Interviewer: The target is an RNA polymerase sigma factor 70 region 4 type 2 domain-containing protein from Actinomadura: MGKHTGSLAPGLPGERARPAVVARAFQTLPSAHREILTETVFRDRSVNEAAATLGVPVDVVKVRVYHALRALNTALSAPHPMM

The starting nanobody is: AVQLQASGGGFVQPGGSLRLSCAASGFSLDLHNMGWFRQAPGKEREFVSAISWYEDITYYADSVKGRFTISRDNSKNTVYLQMNSLRAEDTATYYCARILLLGLRPEDWGGGVDVWGQGTQVTVSS

Modelled complex:
């Protein structure tokens, strides 16, 4: 199941699993959110590795990742505009 | 390669206990939500439990509250599901999952999964 379904249209968060949809939502984020997600979640770094790379305390990394992921979730839930 | 390896399933009598393990490789758990889903024959895959990476907040389906406990050990890069007071209705294939985004409704969290593990079978004999 799911091999050719187009039912991944934007809507409820549980119905969006496609990488292309996530990538488009990601591109709508402010650059600071894109940067922290790229350097942490999308590069599969530990929080300690990310803190060392970014030169900030671990707690700062956690807060930044948390807010960036919430912004991504909001972007994935937004109506798809014809722009 | 990012992979999730679930284990610990088996046969158990009603009222018994099992502990499932999910070992992650290719990424660190410390910035990822993790969860367990299950699928009984002829039924849709359903949410069982999840743990957020931020502050380790835990979530449970109503059908398992008070009986199942999710936990994680980041030093072992492993997530656990302790299942107590098992019932015949808990018979299913259990899947570990990495959940990118936790939406508003747990029923929909399957759509937020970006990595699925292979299943491990739990059979509660009646």
């Amino acid at each position: 199941m799911g091999k050719h379904t187009g039912s991944l249209a934007p809507g409820l968060p549980g119905e969006r699993a496609r990488p292309a949809v996530v990538a488009r939502a990601f591109q709508t984020l402010p650059s600071a959110h894109r940067e922290i997600l790229t350097e942490t979640v999308f590069r599969d770094r530990s929080v300690n590795e990310a803190a060392a790379t970014l030169g900030v305390p671990v707690d700062v990394v956690k807060v930044r990742v948390y807010h960036a992921l919430r912004a991504l979730n909001t972007a994935l839930s937004a109506p798809h505009p014809m722009m | 390669a990012v992979q999730l390896q679930a284990s610990g399933g088996g046969f158990v009598q009603p009222g018994g206990s099992l502990r499932l393990s999910c070992a992650a490789s290719g990424f660190s758990l410390d910035l990822h939500n993790m969860g367990w889903f299950r699928q009984a024959p002829g039924k849709e895959r359903e949410f069982v439990s999840a743990i957020s990476w931020y502050e380790d907040i835990t979530y449970y389906a109503d059908s398992v509250k008070g009986r199942f406990t999710i936990s994680r050990d980041n030093s072992k890069n492993t997530v656990y599901l302790q299942m107590n007071s098992l019932r015949a209705e808990d018979t299913a294939t259990y899947y570990c999952a990495r959940i990118l985004l936790l939406g508003l409704r747990p029923e929909d969290w399957g759509g937020g999964v970006d990595v699925w593990g292979q299943g491990t079978q739990v059979t509660v004999s009646s």

Designer: All structures and binding outcomes here are computed predictions, not measurements.

Interviewer: Numbering each chain sequentially, the first round is W109F in CDR3, where the tryptophan has no stable target contact. How does it fare against the start?

Designer: It is predicted to fare far better and becomes the working design. Phe109 has no stable contact either, but the binder repositions. Its Leu100 meets target Val22, and its Gly111 forms backbone hydrogen bonds with target Arg16 and Ala17, though its Leu31 leaves target Thr40. The smaller ring may let CDR3 settle differently.

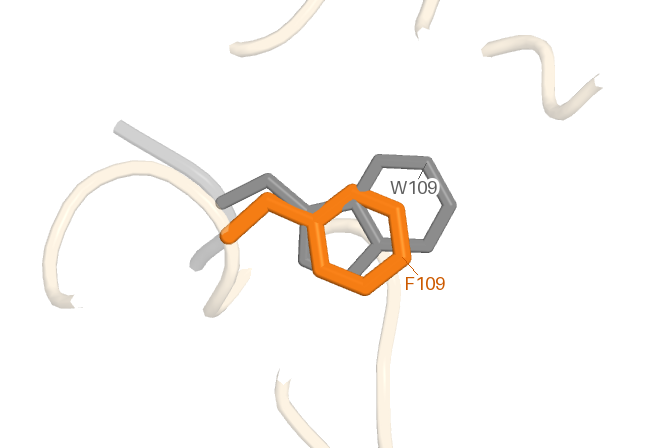
W109F is shown with the old side chain gray and the new one orange; target residues, blue in other close-ups, are too distant to draw. Only one of the repeated predictions is pictured each time, with dashes for its possible hydrogen bonds; the text follows the consensus of the predictions, so the two can differ.

Interviewer: In CDR3, the Leu102 backbone hydrogen-bonds to target Asn73. L102Y: good idea or bad idea for binding?

Designer: Bad idea; predicted binding drops sharply. Tyr102 makes no lasting contact, the binder moves, and its Gly111 loses its backbone bonds. The bulky ring probably doesn't fit this loop arrangement.

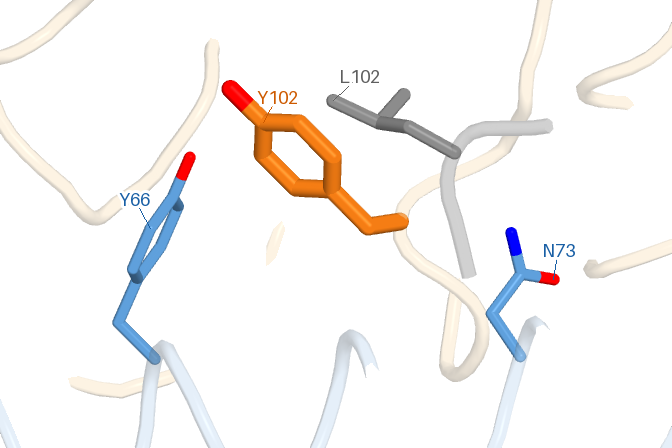
L102Y is shown with target Tyr66 and Asn73.

Interviewer: If that same leucine became glutamine, L102Q, would the binder lose grip?

Designer: Yes, its predicted grip loosens greatly, and no reliable bound structure emerges. Since tyrosine also does poorly, the loop may need both leucine's shape and its nonpolar character.

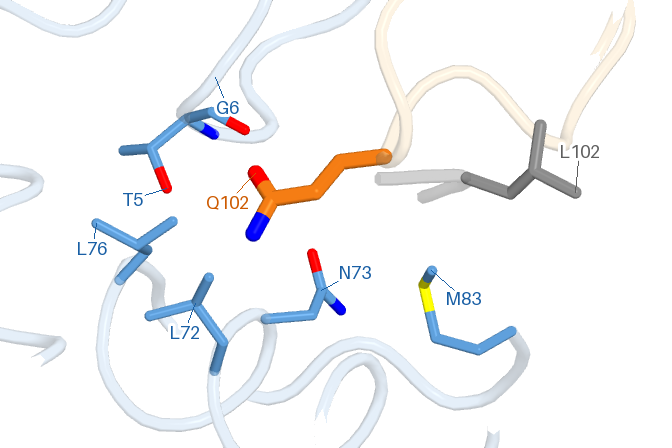
L102Q is shown with target Thr5, Gly6, Leu72, Asn73, Leu76 and Met83.

Interviewer: Trp53 in CDR2 lies against target Lys62, Val65, Tyr66 and Leu69. How does W53F compare with the working design?

Designer: It is predicted to fare worse. Phe53 reaches the same helical residues, but the binder shifts. Its Leu31 and Tyr54 gain contacts, while CDR3 loses those with target Val22, Arg16 and Ala17. Tryptophan's larger ring may set an orientation that suits CDR3.

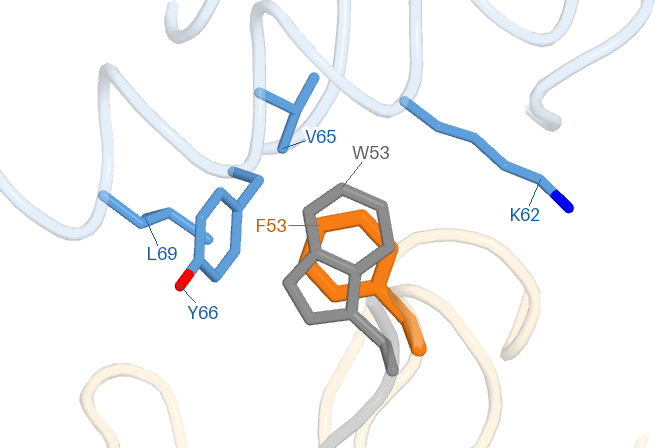
W53F is shown with target Lys62, Val65, Tyr66 and Leu69.

Interviewer: Gly103 in CDR3 just grazes target Arg16. Is G103L a good idea or a bad one?

Designer: A bad one; computed binding falls steeply. Leu103 rests against Arg16, but binder Gly111 and Val113 lose their backbone bonds to target Arg16 and Gly14. The added side chain seems to displace the paired backbones.

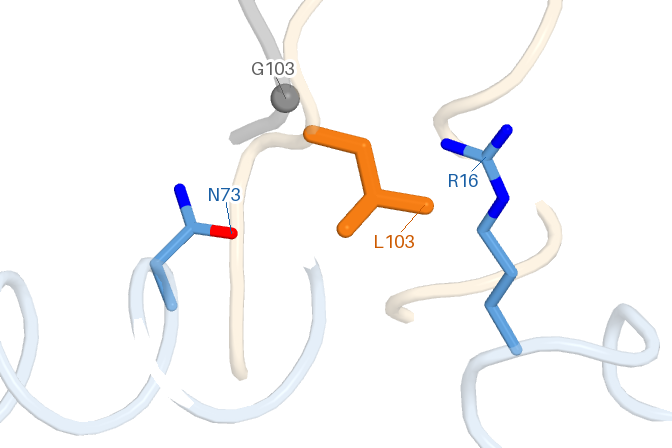
G103L is shown with target Arg16 and Asn73.

Interviewer: Gly111 in CDR3 pairs with the backbone of target Arg16 and Ala17. Would G111W cost grip?

Designer: Yes, the modelled grip is far looser. Trp111 lies against target Gly6, Ser7 and Leu8 instead of making those bonds. Such close backbone pairing probably leaves no room for a large ring.

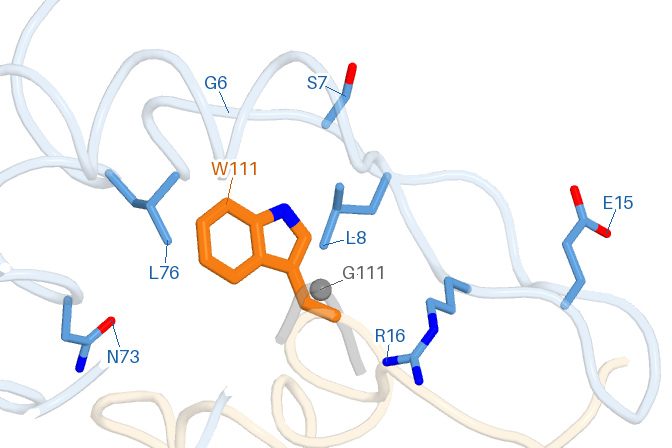
G111W is shown with target residues including Gly6, Ser7, Leu8 and Arg16.

Interviewer: Its neighbor Gly110 only brushes target Gly14. How does G110D fare?

Designer: About equally in the prediction, so the working design keeps glycine. Asp110 brushes Gly14 just as lightly, suggesting that its charge can stay in solvent.

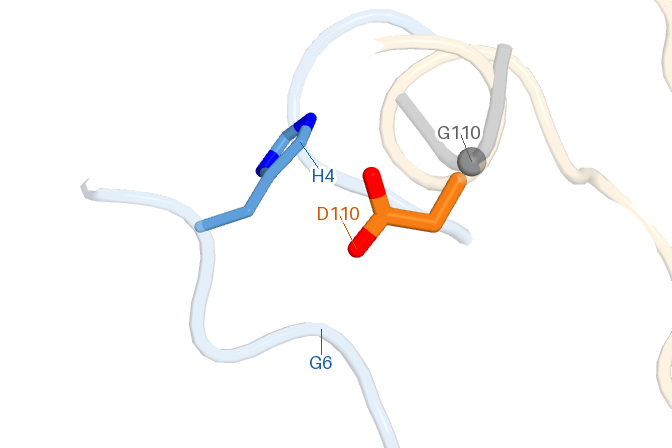
G110D is shown with target His4 and Gly6.

Interviewer: Gly112 in CDR3 lightly touches target Arg16 and Ala17. G112S: good or bad for binding?

Designer: Bad; expected affinity drops a long way. Ser112 holds no contact. Binder Leu101 gains target Leu69, but CDR3 loses links to target Val22, Asn73 and Arg16. That so small an addition costs so much suggests a tight space or a backbone shape that favors glycine.

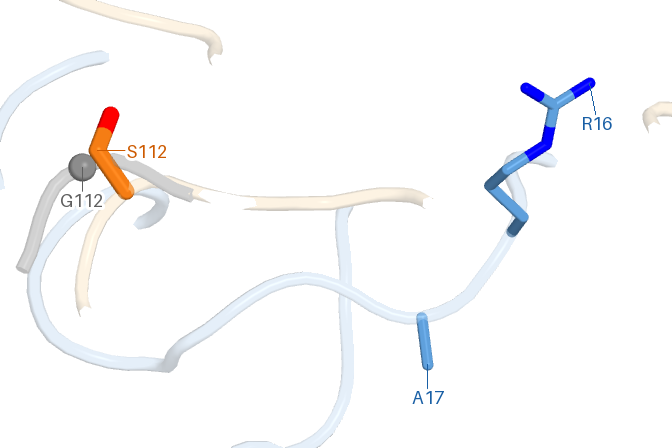
G112S is shown with target Arg16 and Ala17.

Interviewer: His32 in CDR1 makes marginal contact with target Val41 and Asp44. Would H32N loosen the grip?

Designer: Yes, greatly, according to the prediction. Asn32 finds no steady partner, and the shifted binder loses its packing against target Val22 and backbone bonds to Arg16 and Gly14. Asparagine may be too short to bridge the gap.

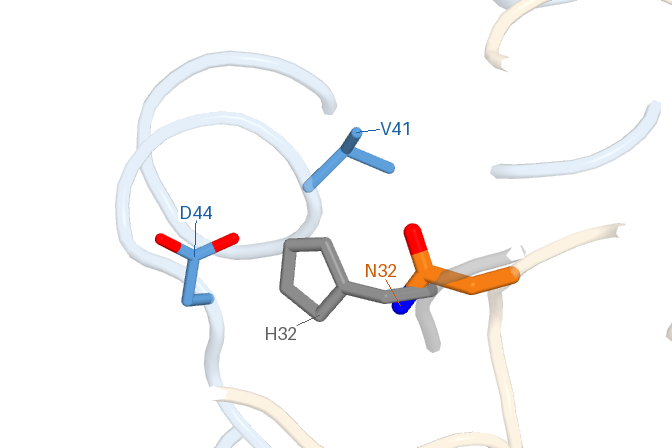
H32N is shown with target Val41 and Asp44.

Interviewer: Arg98 in CDR3 forms a salt bridge with target Asp44. How does R98G fare?

Designer: Far worse in the model, with no dependable placement on the target. Glycine removes the charge pairing and may also make the base of the loop too flexible.

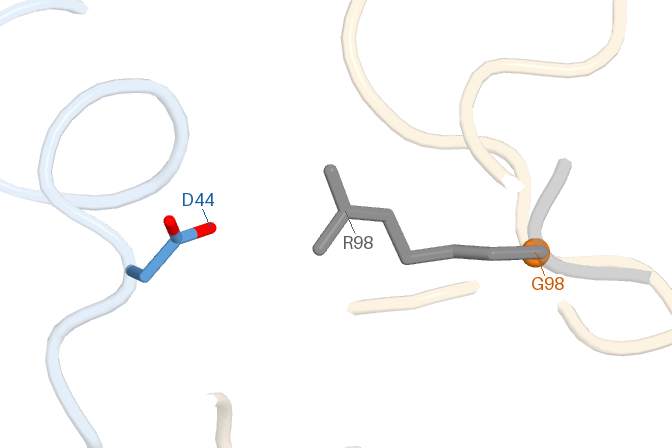
R98G is laid onto the earlier design's pose, with target Asp44.

Interviewer: Back at binder Gly110, which skims target Gly14, is G110S a good idea or a bad one?

Designer: Neither, really. Predicted binding holds steady, and the working design stays as it is. Ser110 keeps the same faint contact. Like aspartate, it apparently fits without adding anything useful.

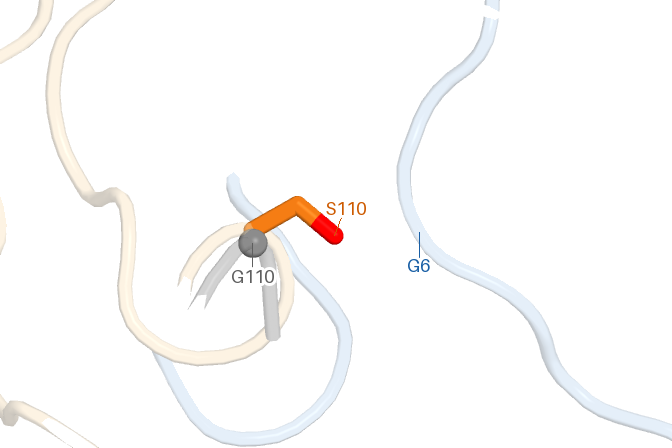
G110S is shown with target Gly6.

Interviewer: Val113 in CDR3 shares a backbone hydrogen bond with target Gly14. Would V113W lose grip?

Designer: Yes, its computed grip weakens greatly. Trp113 only grazes target Leu12 and Glu15, and the bond is gone. Binder Leu31 regains target Thr40, but CDR3 loses contacts with target Val22, Leu76 and Arg16. The extra bulk likely pushes the backbones out of alignment.

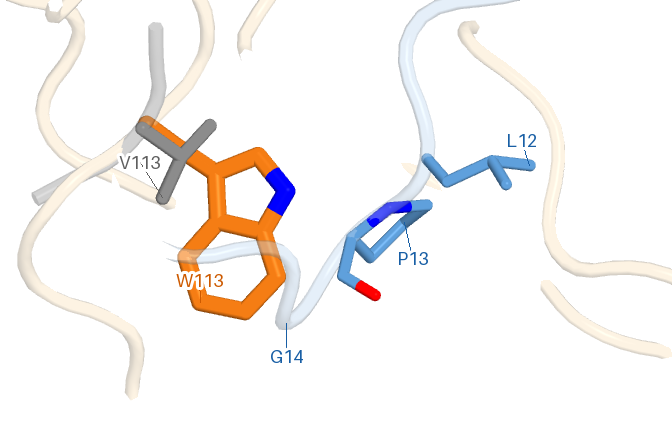
V113W is shown with target Leu12, Pro13 and Gly14, the old binder laid onto the new pose.

Interviewer: Leu31 in CDR1 nestles against target Val47 and Val65. How does L31D compare?

Designer: It is predicted to fare far worse, and no convincing complex forms. Burying a carboxylate against valines would strip away its water without supplying a polar partner, which probably explains the loss.

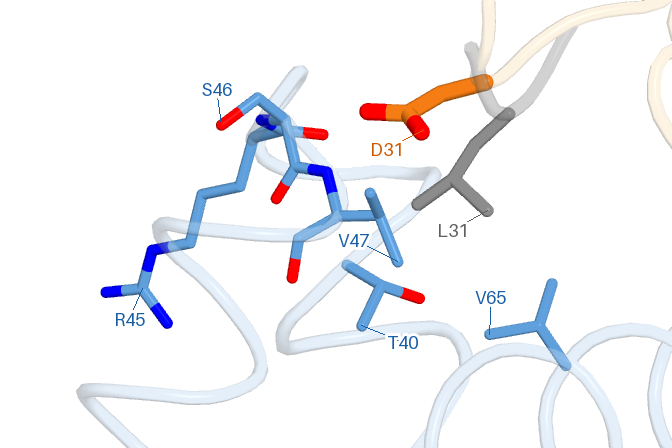
L31D is laid onto the earlier design's pose, with target Thr40, Arg45, Ser46, Val47 and Val65.

Interviewer: Leu100 in CDR3 sits against target Val22. L100W: good idea or bad?

Designer: Bad; modelled binding drops heavily. Trp100 touches more of the target, spanning Val22, Val41, Phe42, Leu69 and Leu72. But the binder moves, its Gly111 bonds break, its Leu101 trades target Leu76 for Leu69, and its Arg98 nears the like charge of target Arg16. Those costs appear to outweigh the added packing.

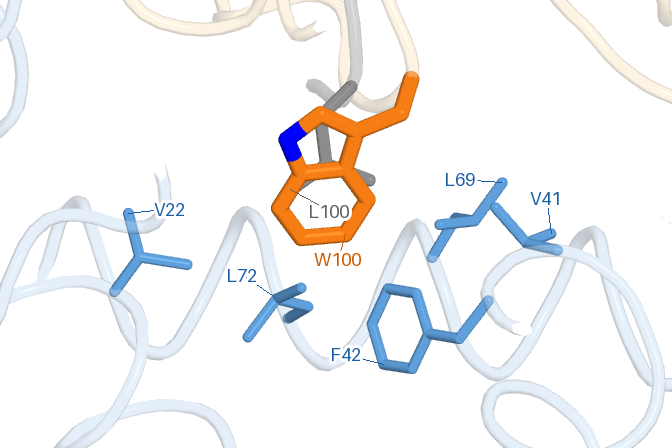
L100W is shown with target Val22, Val41, Phe42, Leu69 and Leu72.

Interviewer: Asp114 in CDR3 has glancing contact with target Pro13 and Ala17. Would D114P loosen the hold?

Designer: Yes, the predicted hold loosens. Pro114 has no stable contact, and although binder Leu101 picks up target Leu69, CDR3 loses links to target Val22, Asn73 and Arg16. Proline's rigid backbone may distort the neighboring stretch.

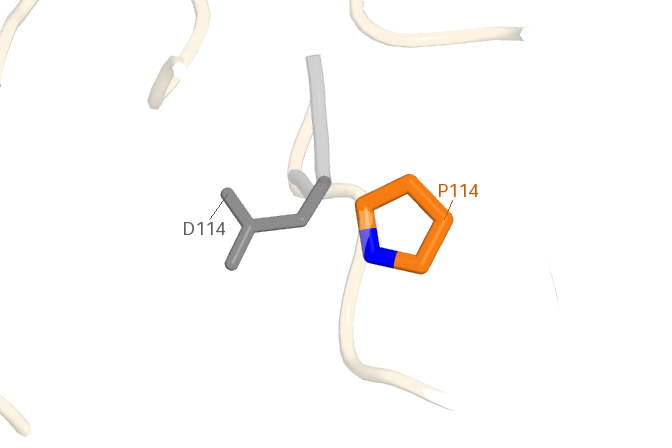
D114P is shown with the old binder laid onto the new pose and no target residue near enough to draw.

Interviewer: Tyr54 in CDR2 leans on target Lys62 and Tyr66. How does Y54F fare?

Designer: It is expected to fare about equally, so tyrosine stays. Phe54 keeps the Tyr66 contact and gives up Lys62. The ring seems to matter more than the hydroxyl.

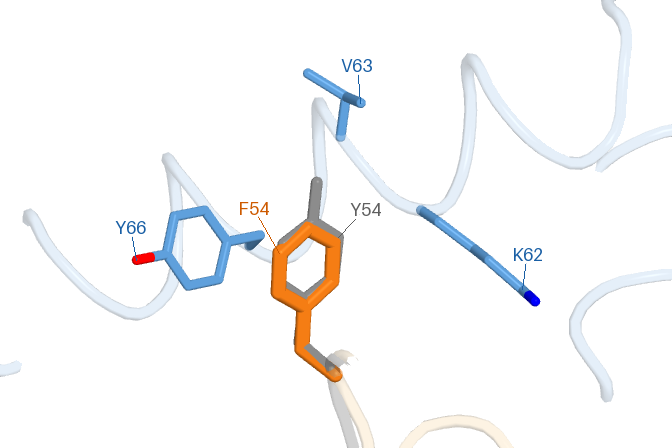
Y54F is shown with target Lys62, Val63 and Tyr66.

Interviewer: Returning to binder His32 and its light touch on target Val41 and Asp44, is H32K a good idea or a bad one?

Designer: Good idea; predicted affinity rises, and this replacement joins W109F in the working design. Lys32 forms a salt bridge with target Asp44 and a hydrogen bond to the backbone of target Thr40, which binder Leu31 also touches again. Lysine probably offers the reach and steady positive charge that histidine and asparagine lack.

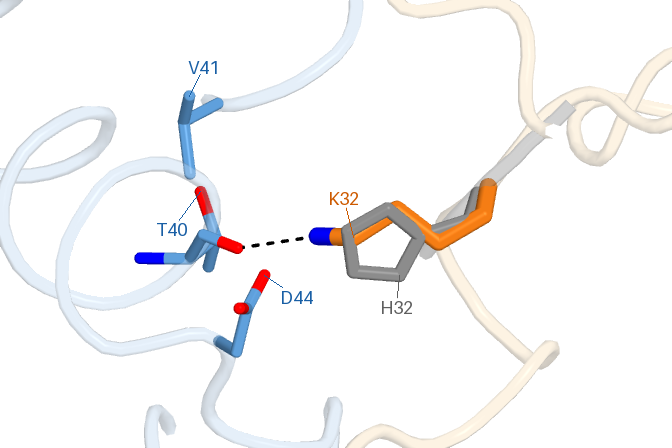
H32K is shown with target Thr40, Val41 and Asp44.

Interviewer: In this working design, Leu100 rests against target Val41. Would L100M lose grip?

Designer: Yes, its predicted grip is far weaker. Met100 makes no lasting contact, and the binder shifts, parting its Phe27, Leu101 and Asp108 from target Asp44, Asn73 and Arg16, respectively. Together with the tryptophan round, this suggests that the site prefers leucine's compact, branched shape.

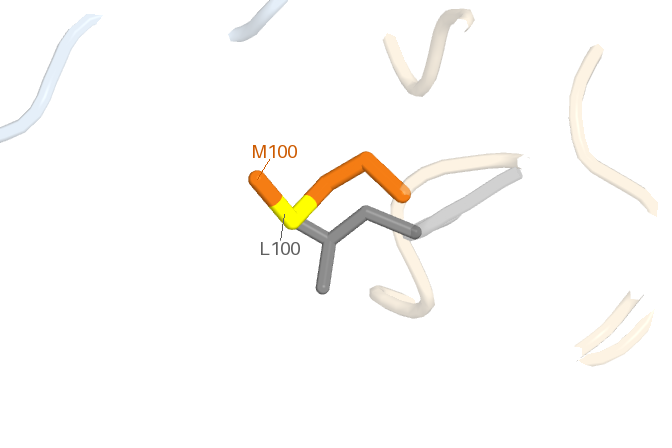
L100M is shown with the old binder laid onto the new pose and no target residue near enough to draw.

Interviewer: Which design comes out best overall?

Designer: W109F/H32K, which is predicted to bind far better than the start: AVQLQASGGGFVQPGGSLRLSCAASGFSLDLKNMGWFRQAPGKEREFVSAISWYEDITYYADSVKGRFTISRDNSKNTVYLQMNSLRAEDTATYYCARILLLGLRPEDFGGGVDVWGQGTQVTVSS

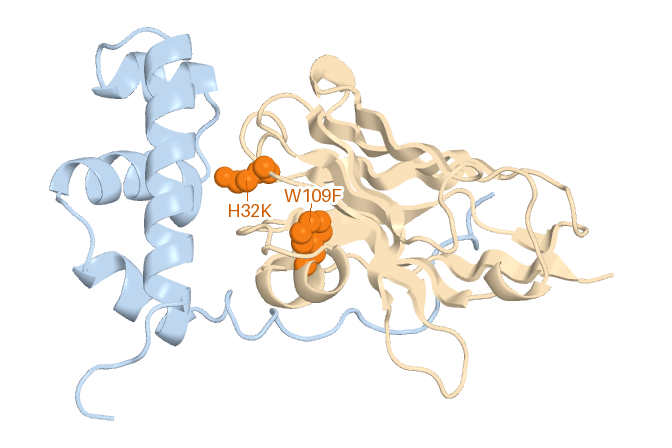
The whole final complex shows the target in pale blue and the binder in pale orange, with the W109F/H32K side chains as orange spheres.

Interviewer: What does this target want from a binder?

Designer: The predictions favor positive charge around target Asp44, supplied by binder Lys32 and Arg98, and well-fitted nonpolar groups on the helices. That means binder Leu31 against target Thr40 and Val47, Leu100 against target Val41, and Leu101 against target Leu72, Asn73 and Leu76. Around target Tyr66, they favor tryptophan at binder position 53 and either tyrosine or phenylalanine at 54.

They also favor a CDR3 that can bond through its backbone: Leu102 to target Asn73, and Asp108, Gly111 and Val113 to the target loop from Gly14 to Ala17. Phenylalanine at binder position 109 and glycines at 103 and 112 appear to support that arrangement, while 110 tolerates serine or aspartate.

On the binder, the predictions argue against negative charge at 31, shorter side chains at 32 or 98, bulk at 103, 111 or 113, proline at 114, and replacing the leucines at 100 or 102. Extra local packing brings no predicted gain here when it costs the backbone pairing.